Q: What is the target?

A: It is uL30, a protein of the large ribosomal subunit of Methanococcus maripaludis. The site spans loops, helices and strands, mixing hydrophobic patches with many charged side chains.

Q: The target sequence is: MAYAVVRVRGSVGVRGDIADTMKMLRLHRVNHCVIIPDTEHYTGMIKKVKDYVTYGEIDKDTLVALILKRGRLPGNKRLSEELVKELTELPVEELAEKVIAGEIKIKDTPIKPVFRLHPPRKGYDRAGVKKGFSIGGALGYRSGKINDLLNKMM

The starting binder, a nanobody, is: QLQLVESGGGLVQAGGSLRLSCTASGSVDINGWFRQGPGKEREFVAVIVIRNGRTYYVDSVKGRFTISRDNAKNTLYLQMNSLKSEDTAVYYCAADEDDDPDGDSYWGKGTRVTVSS

The two are predicted to dock like this:
Amino acid sequence: MAYAVVRVRGSVGVRGDIADTMKMLRLHRVNHCVIIPDTEHYTGMIKKVKDYVTYGEIDKDTLVALILKRGRLPGNKRLSEELVKELTELPVEELAEKVIAGEIKIKDTPIKPVFRLHPPRKGYDRAGVKKGFSIGGALGYRSGKINDLLNKMM
Amino acid sequence: QLQLVESGGGLVQAGGSLRLSCTASGSVDINGWFRQGPGKEREFVAVIVIRNGRTYYVDSVKGRFTISRDNAKNTLYLQMNSLKSEDTAVYYCAADEDDDPDGDSYWGKGTRVTVSS
């Protein structure tokens, strides 16, 4: 499976080691999203930055939508179903399945590994970006609810 | 400040070859070629994925065009063989900064390729 990780907090007052980890994840700005495999290494990185991000397991339909709406080639050129198939020799649905399965990494394709998203429609969760999801805030693990958030940000 | 400069365009007969070059004045990864034909939008031609060196092409140029890099010179190339009149366009190279995925794309001024029949 794969995680979608969304940065929800900015840079002010960020400890140096946390900032380095966010840079390694390519999470430079609020509302940026990356797709990473659920390996022990990446899970450790997410935990280091847990107070600045929200994450959960992305499903196929959400990843397909993310690629088509927010995916970019070099020069910020947009993708289409036709272009994805032309470049990767896979329909976008099959590409998404293989990414979730860990068989293909987005960073090994021409698709840029960071998705710039819109702020979520109606904002982030009501308790704000400095409190955990379990208490009504935006931060941390939200399991399959990450897909609901992503659909508000596309 | 940061400039991308394409060169190598010109007039060539159908079936001929040209080699385009692109250089940058700064530290960016130049990785893509695009083209804009008369009255058309700028379209993808070729890209090289810097991390693994894999190359990708639009179907209309597969087998005829080859993208490559010289990392020591920070130079991107496009070898164009078996040119056709439909390859006539202004060719642009492109780069994006790795550490700024929101950043502007950097484009050169373009080099014109005209293929006569």

How should I read the results?

A: All structures and binding outcomes here are computed, not measured. Numbering runs sequentially along each chain, without an antibody scheme. Edited residues are always the binder's, and the residues they touch are the target's.

Q: What happens with Asn31 to Leu, Arg51 to Gly and Asp98 to Glu?

A: Asn31 rests on Pro74, Arg51 lies against the like-charged Lys107, and Asp98 grazes His28. The mutant comes out level with the start in the prediction. None of the new residues keeps a steady contact, though binder Asp29 gains a salt bridge to Arg26 and binder Ile30 reaches Pro74 and Pro110. Gains may offset losses.

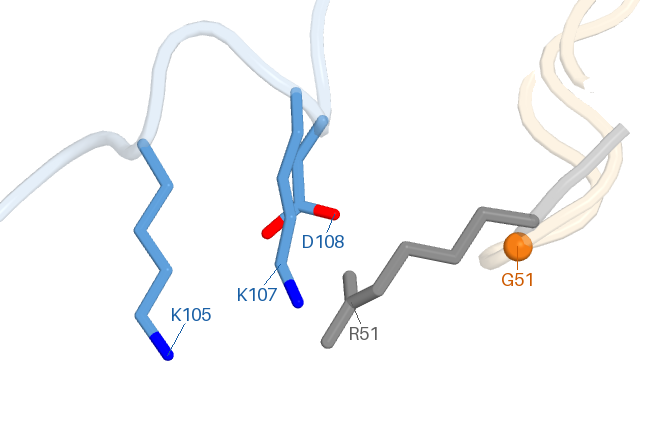
Arg51 to Gly near target Lys107 and Asp108, with the old side chain gray, the new one orange and target residues blue. These views use one predicted model apiece and draw its polar contacts as dashes; the text follows the consensus of the predictions, so the two can differ.

Q: And Val47 to Trp, Asn52 to Arg and Asp98 to Glu?

A: Val47 sits against Pro74 and Pro110, Asn52 hydrogen-bonds to the Asp108 backbone, and Asp98 brushes His28. This mutant comes out behind the start. Trp47 touches the same prolines, but Arg52 loses the hydrogen bond and Glu98 holds nothing. The lost bond or tryptophan's bulk could be responsible.

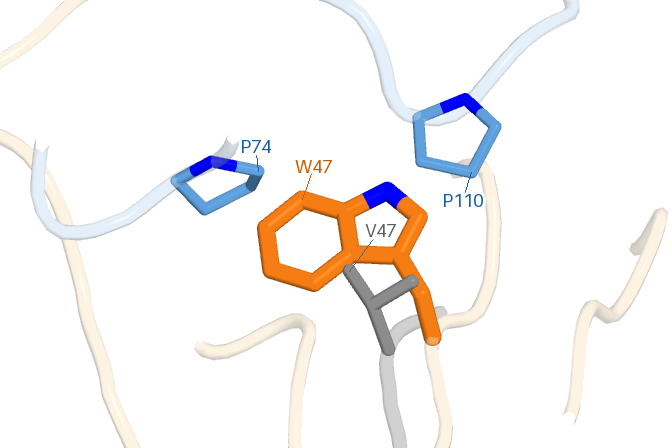
Val47 to Trp beside target Pro74 and Pro110.

Q: What about Tyr56 to Phe, Asp99 to Ser and Asp102 to Asn?

A: Tyr56 lies on Leu87 and Pro110, Asp99's backbone bonds to His28, and Asp102 forms salt bridges with Arg29 and Arg116 and a hydrogen bond with His32. The prediction puts the mutant behind. Its placement is too uncertain to read contacts, though removing two negative charges near target arginines may hurt.

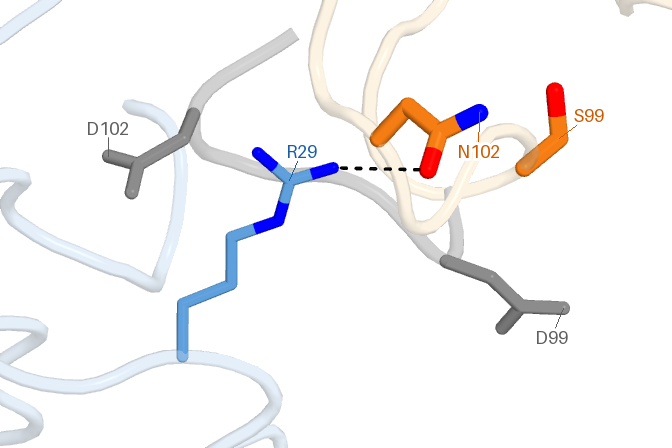
Asp102 to Asn and Asp99 to Ser near target Arg29, with the old binder laid onto the new pose.

Q: Suppose those positions grow instead: Tyr56 to Trp, Asp99 to Tyr and Asp102 to Trp?

A: The same hydrophobic contacts, hydrogen bonds and salt bridges are at stake, and this mutant also falls behind. No reliable binding arrangement emerges, so contacts cannot explain why.

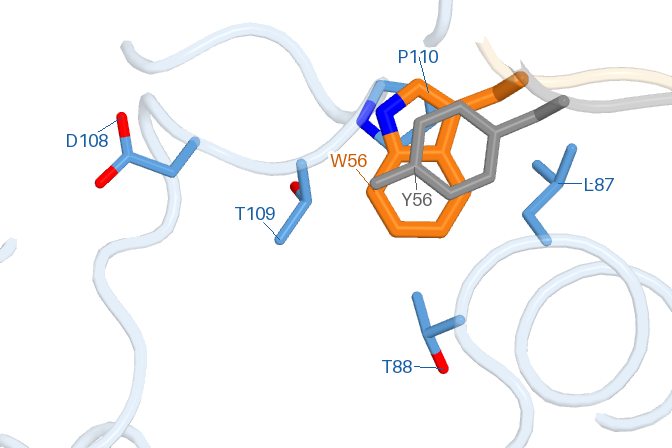
Tyr56 to Trp near target Leu87, Asp108 and Pro110.

Q: How do Ile30 to Ala, Asn52 to Ser and Asp102 to Asn fare?

A: Ile30 has no steady partner, Asn52 bonds to Asp108, and Asp102 engages Arg29, His32 and Arg116. The prediction is about unchanged. Ser52 only skims Asp108, while Asn102 hydrogen-bonds to His32 and Arg116. A neutral polar group can apparently stand in for the charge here.

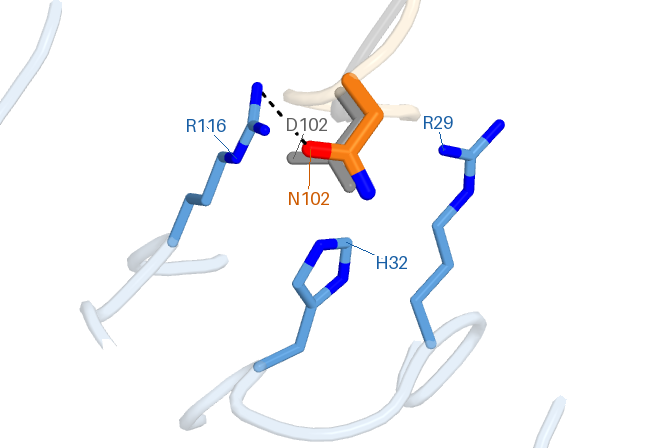
Asp102 to Asn among target Arg29, His32 and Arg116.

Q: What of Asn52 to Tyr, Asp99 to Tyr and Pro101 to Gln?

A: Asn52 bonds to Asp108, Asp99 bonds to His28, and Pro101 leans on His32 and Val114. The mutant comes out behind. Tyr52 bonds to Lys107, Tyr99 meets Lys23 and His28, and Gln101 shifts to His28 and Arg29. Losing proline's rigidity may unsettle the binder's loop despite these contacts.

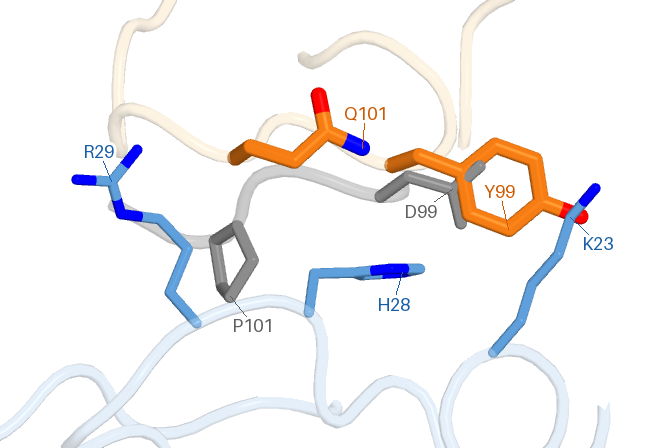
Pro101 to Gln and Asp99 to Tyr near target Lys23, His28 and Arg29, with the old binder laid onto the new pose.

Q: And Ile30 to Ala with Val49 to Ile?

A: Ile30 lacks a lasting contact, and Val49 touches Pro110. This one roughly ties with the start, which remains the best design so far. Ala30 reaches Pro74 while Ile49 only grazes the target, plausibly an even trade.

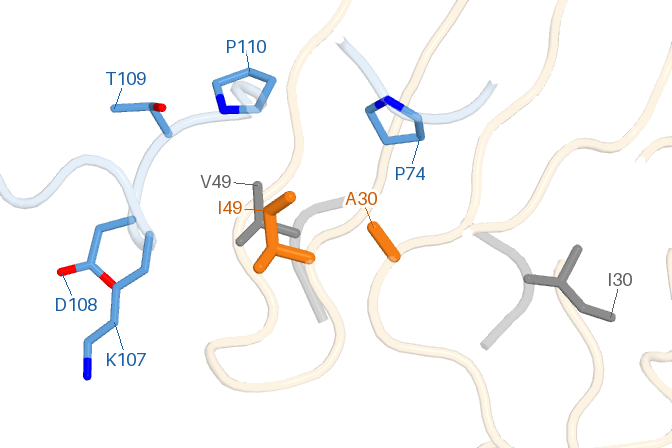
Val49 to Ile and Ile30 to Ala near target Pro74 and Pro110.

Q: What comes of Ile30 to Met, Asn31 to Leu and Gly103 to Leu?

A: Ile30 is unengaged, Asn31 rests on Pro74, and Gly103 brushes Asn76. The mutant comes out ahead in the prediction, and all three edits carry forward. Met30 lies across Pro74, Pro110 and Lys112. Leu103 fits against His32, Val114 and Arg116, its backbone bonding to Lys112, while Leu31 has no steady partner. Burying more surface at positions 30 and 103 probably helps, though neither edit is isolated.

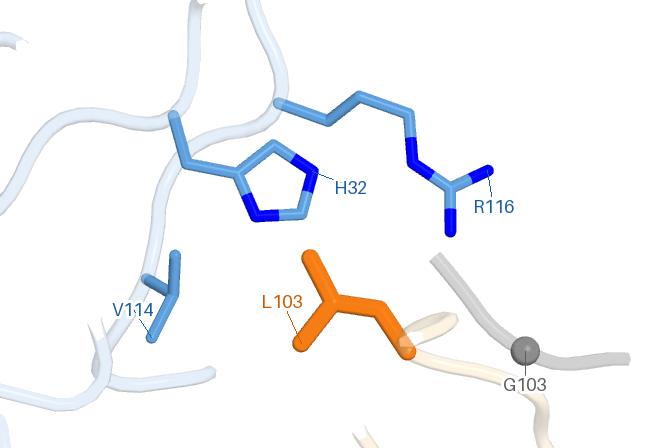
Gly103 to Leu beside target His32, Val114 and Arg116.

Q: From there, what about Asp29 to Gln, Met30 to Phe and Ser105 to Thr?

A: Asp29 pairs with Arg26, Met30 spans both prolines and Lys112, and Ser105 bonds to Lys112 and the backbones of Gly75 and Asn76. The mutant lands behind the best design so far. Gln29 loses the salt bridge, Phe30 loses Lys112, and Thr105 retains only Gly75. The thinner polar network is a plausible cause.

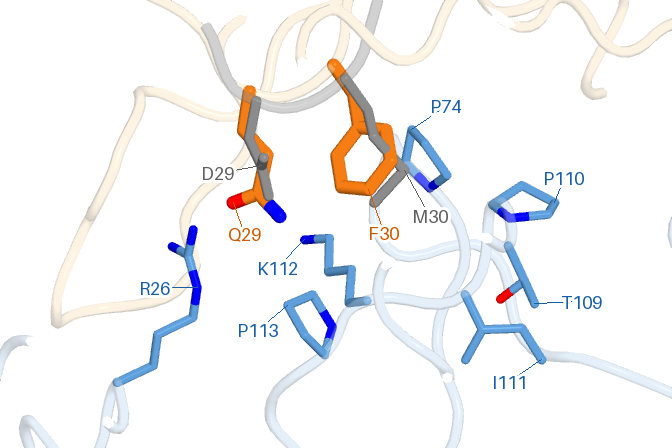
Met30 to Phe and Asp29 to Gln near target Arg26, Pro74, Pro110 and Lys112.

Q: And Val47 to Phe, Arg51 to His and Asp100 to Gln?

A: Val47 touches Pro110, Arg51 touches Lys107, and Asp100 skims His28. In the prediction, this comes out behind. His51 bonds to Asp108, but Phe47 and Gln100 add nothing, and binder Asp29 and Met30 lose Arg26 and Pro110, respectively. A ring at position 47 may nudge the interface out of place.

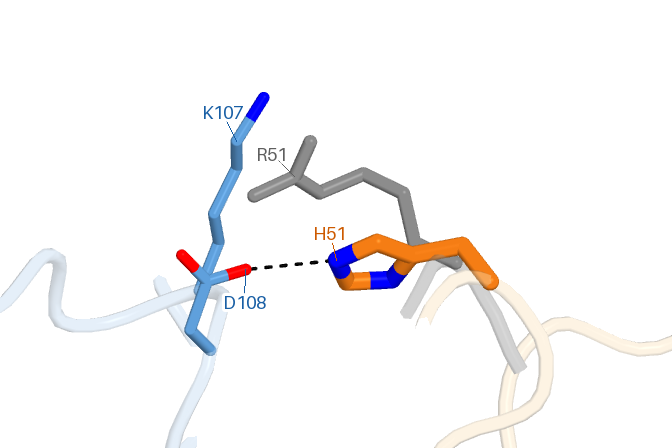
Arg51 to His beside target Lys107 and Asp108.

Q: How about Arg51 to Gly, Asp98 to Glu and Pro101 to Lys?

A: Arg51 meets Lys107, Asp98 grazes Arg26, and Pro101 now rests on His28 and Arg29. The mutant falls behind. Gly51 and Glu98 hold nothing, and Lys101 keeps only His28. The first two edits appeared earlier in a level mutant, so suspicion falls on putting a flexible, positive residue near target Arg29.

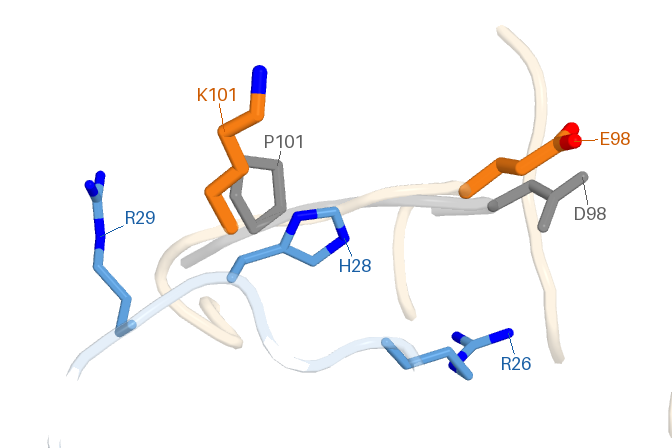
Pro101 to Lys and Asp98 to Glu near target Arg26, His28 and Arg29.

Q: What do Val28 to Ile, Asn52 to Ser and Arg54 to Asn do?

A: Val28 has no steady contact, Asn52 bonds to Asp108, and Arg54 just brushes it. This mutant comes out far ahead and becomes the best design so far. Asn54 now bonds to the Asp108 backbone, Ser52 merely skims that residue, and Ile28 remains unengaged. The short amide may suit this spot better than arginine, but the contacts hardly explain so large a gain.

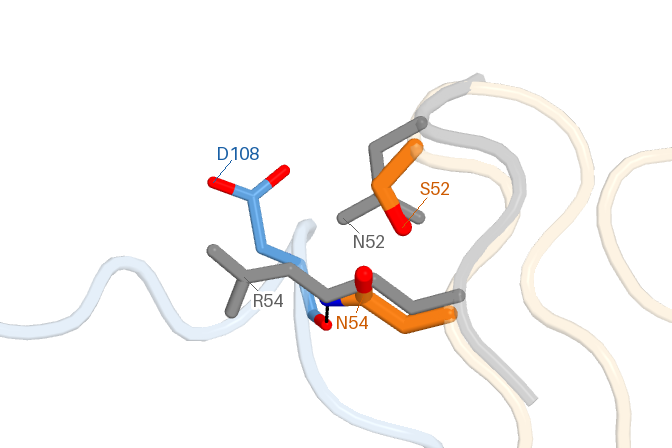
Asn52 to Ser and Arg54 to Asn beside target Asp108.

Q: And Glu97 to Ala with Asp104 to Asn?

A: Glu97 has no stable partner, and Asp104 grazes Arg116. The prediction puts the mutant slightly ahead, so both edits are kept. Ala97 holds nothing and Asn104 only brushes Lys112, leaving the small gain unexplained.

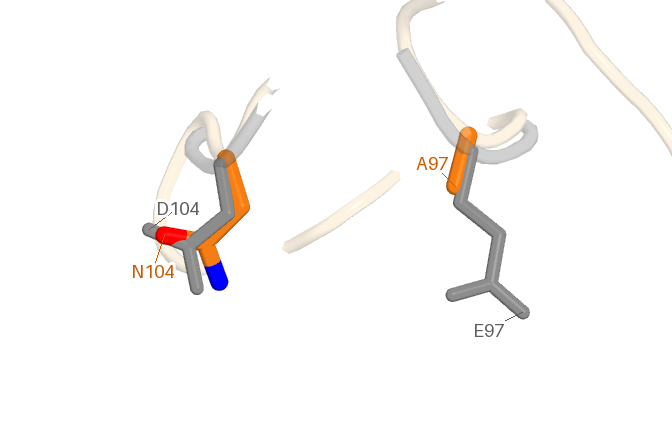
Asp104 to Asn and Glu97 to Ala, with no target residue near enough to draw.

Q: What about Asp29 to Ser, Met30 to Ala and Arg51 to Gly?

A: Asp29 pairs with Arg26, Met30 covers the prolines and Lys112, and Arg51 now forms a salt bridge with Asp108 beside Lys107. The result is about even. Nearly all those contacts vanish, while binder Asp99 gains a salt bridge to Lys23 and binder Asp96 reaches Pro74. Either these compensate, or the lost contacts matter less than they appear to.

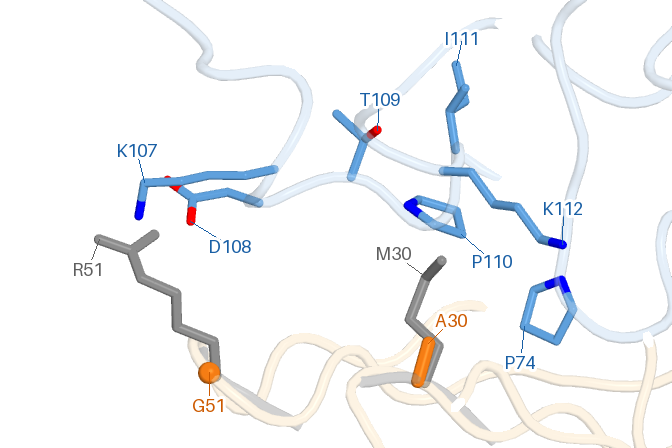
Met30 to Ala and Arg51 to Gly near target Pro74, Lys107, Asp108 and Pro110.

Q: And Arg51 to Asp with Ala94 to Gln?

A: Arg51 touches Lys107 and Asp108, while Ala94 skims Pro74 and Gly75. The mutant comes out neither ahead nor behind. Asp51 makes no steady contact, and Gln94 rests on Pro74. Arginine's attraction to Asp108 may be offset by repulsion from Lys107, making it cheap to lose.

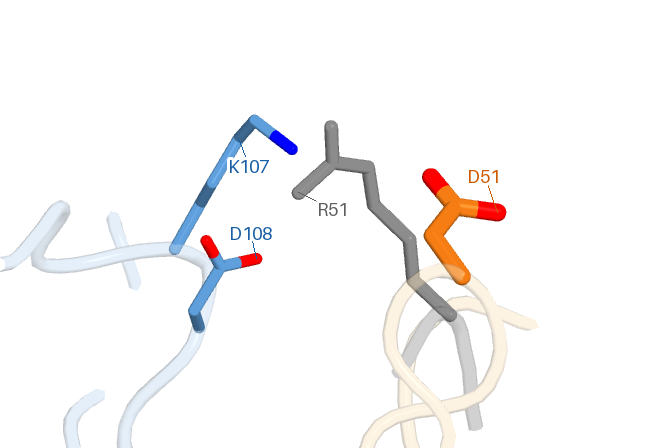
Arg51 to Asp beside target Lys107 and Asp108.

Q: What happens with Met30 to Tyr, Val49 to Ile and Arg51 to Gly?

A: Met30 covers the prolines and Lys112, Val49 grazes Lys107 through Pro110, and Arg51 pairs with Asp108. This mutant comes out behind. Tyr30 keeps Pro74 but trades Pro110 and Lys112 for Pro113 and a bond to the Lys107 backbone. Ile49 meets Asp108 and Thr109, and Gly51 holds nothing. Both of those edits have appeared in level mutants, so the ring is the likelier problem.

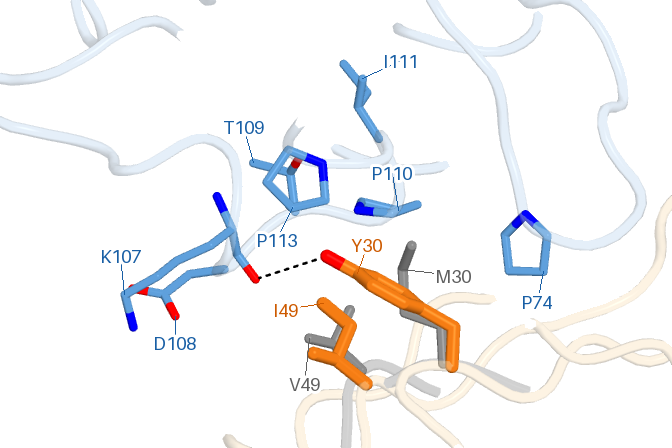
Met30 to Tyr and Val49 to Ile near target Pro74, Lys107, Thr109 and Pro113.

Q: How about Val47 to Ala, Val49 to Asn and Asp102 to Glu?

A: Val47 touches both prolines, Val49 skims Lys107 through Pro110, and Asp102 pairs with Arg29. The prediction hardly moves. Ala47 nearly loses the prolines, Asn49 bonds to the Lys107 and Thr109 backbones, and Glu102 preserves the salt bridge. New hydrogen bonds may balance the looser packing.

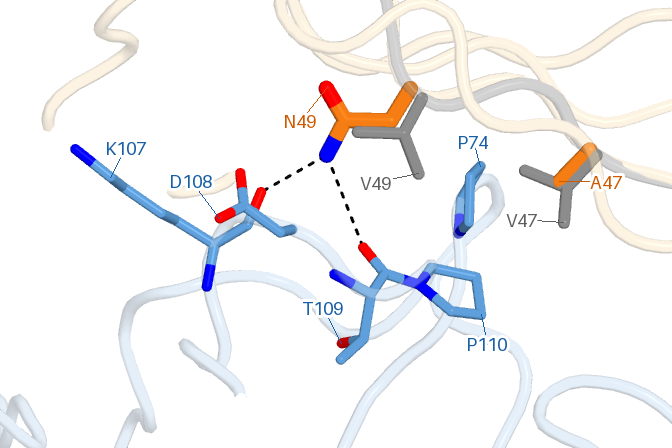
Val49 to Asn and Val47 to Ala near target Pro74, Lys107, Thr109 and Pro110.

Q: And Val47 to Trp, Asn54 to Arg and Asp96 to Leu?

A: Val47 sits on the prolines, Asn54 bonds to the Asp108 backbone, and Asp96 forms a salt bridge with Lys112. The mutant comes out far behind in the prediction. Trp47 gains no partner, Arg54 loses the hydrogen bond, and Leu96 touches Lys112 without balancing its charge. Added bulk and two lost polar links probably compound each other.

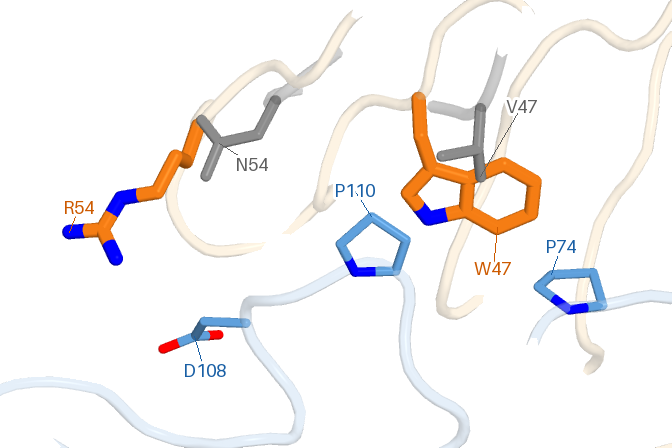
Val47 to Trp and Asn54 to Arg near target Pro74, Asp108 and Pro110.

Q: Which design is best overall?

A: It combines Val28 to Ile, Ile30 to Met, Asn31 to Leu, Asn52 to Ser, Arg54 to Asn, Glu97 to Ala, Gly103 to Leu and Asp104 to Asn. It comes out far ahead of the start, with a confidently predicted interface.

Its sequence is: QLQLVESGGGLVQAGGSLRLSCTASGSIDMLGWFRQGPGKEREFVAVIVIRSGNTYYVDSVKGRFTISRDNAKNTLYLQMNSLKSEDTAVYYCAADADDDPDLNSYWGKGTRVTVSS

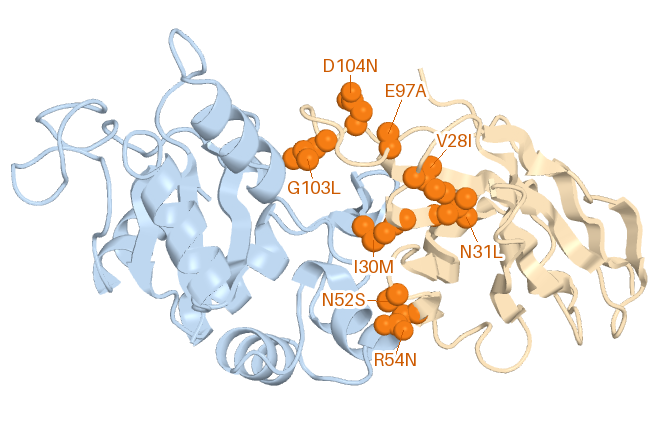
The whole final complex, with the target pale blue, the binder pale orange and side chains that differ from the start as orange spheres.

Q: So what does this target want from a binder?

A: The predictions favor nonaromatic, hydrophobic side chains at two patches: binder Met30 and Val47 on target Pro74 and Pro110, and binder Leu103 on target His32, Val114 and Arg116. Binder Phe34, Phe44 and Tyr56 extend the packing.

Around these, they favor short polar residues: binder Asn54 at the Asp108 backbone, Asp96 at Lys112, Ser105 at the Gly75 and Asn76 backbones, and an acid or amide at binder position 102 facing Arg29. Binder Arg51 seems dispensable, and alanine can be tolerated at positions 30 and 47.

They disfavor aromatic rings at those two positions, and every mutant replacing binder Tyr56, Asp99 or Pro101 comes out behind. Because the edits come in groups, each of these preferences is an inference.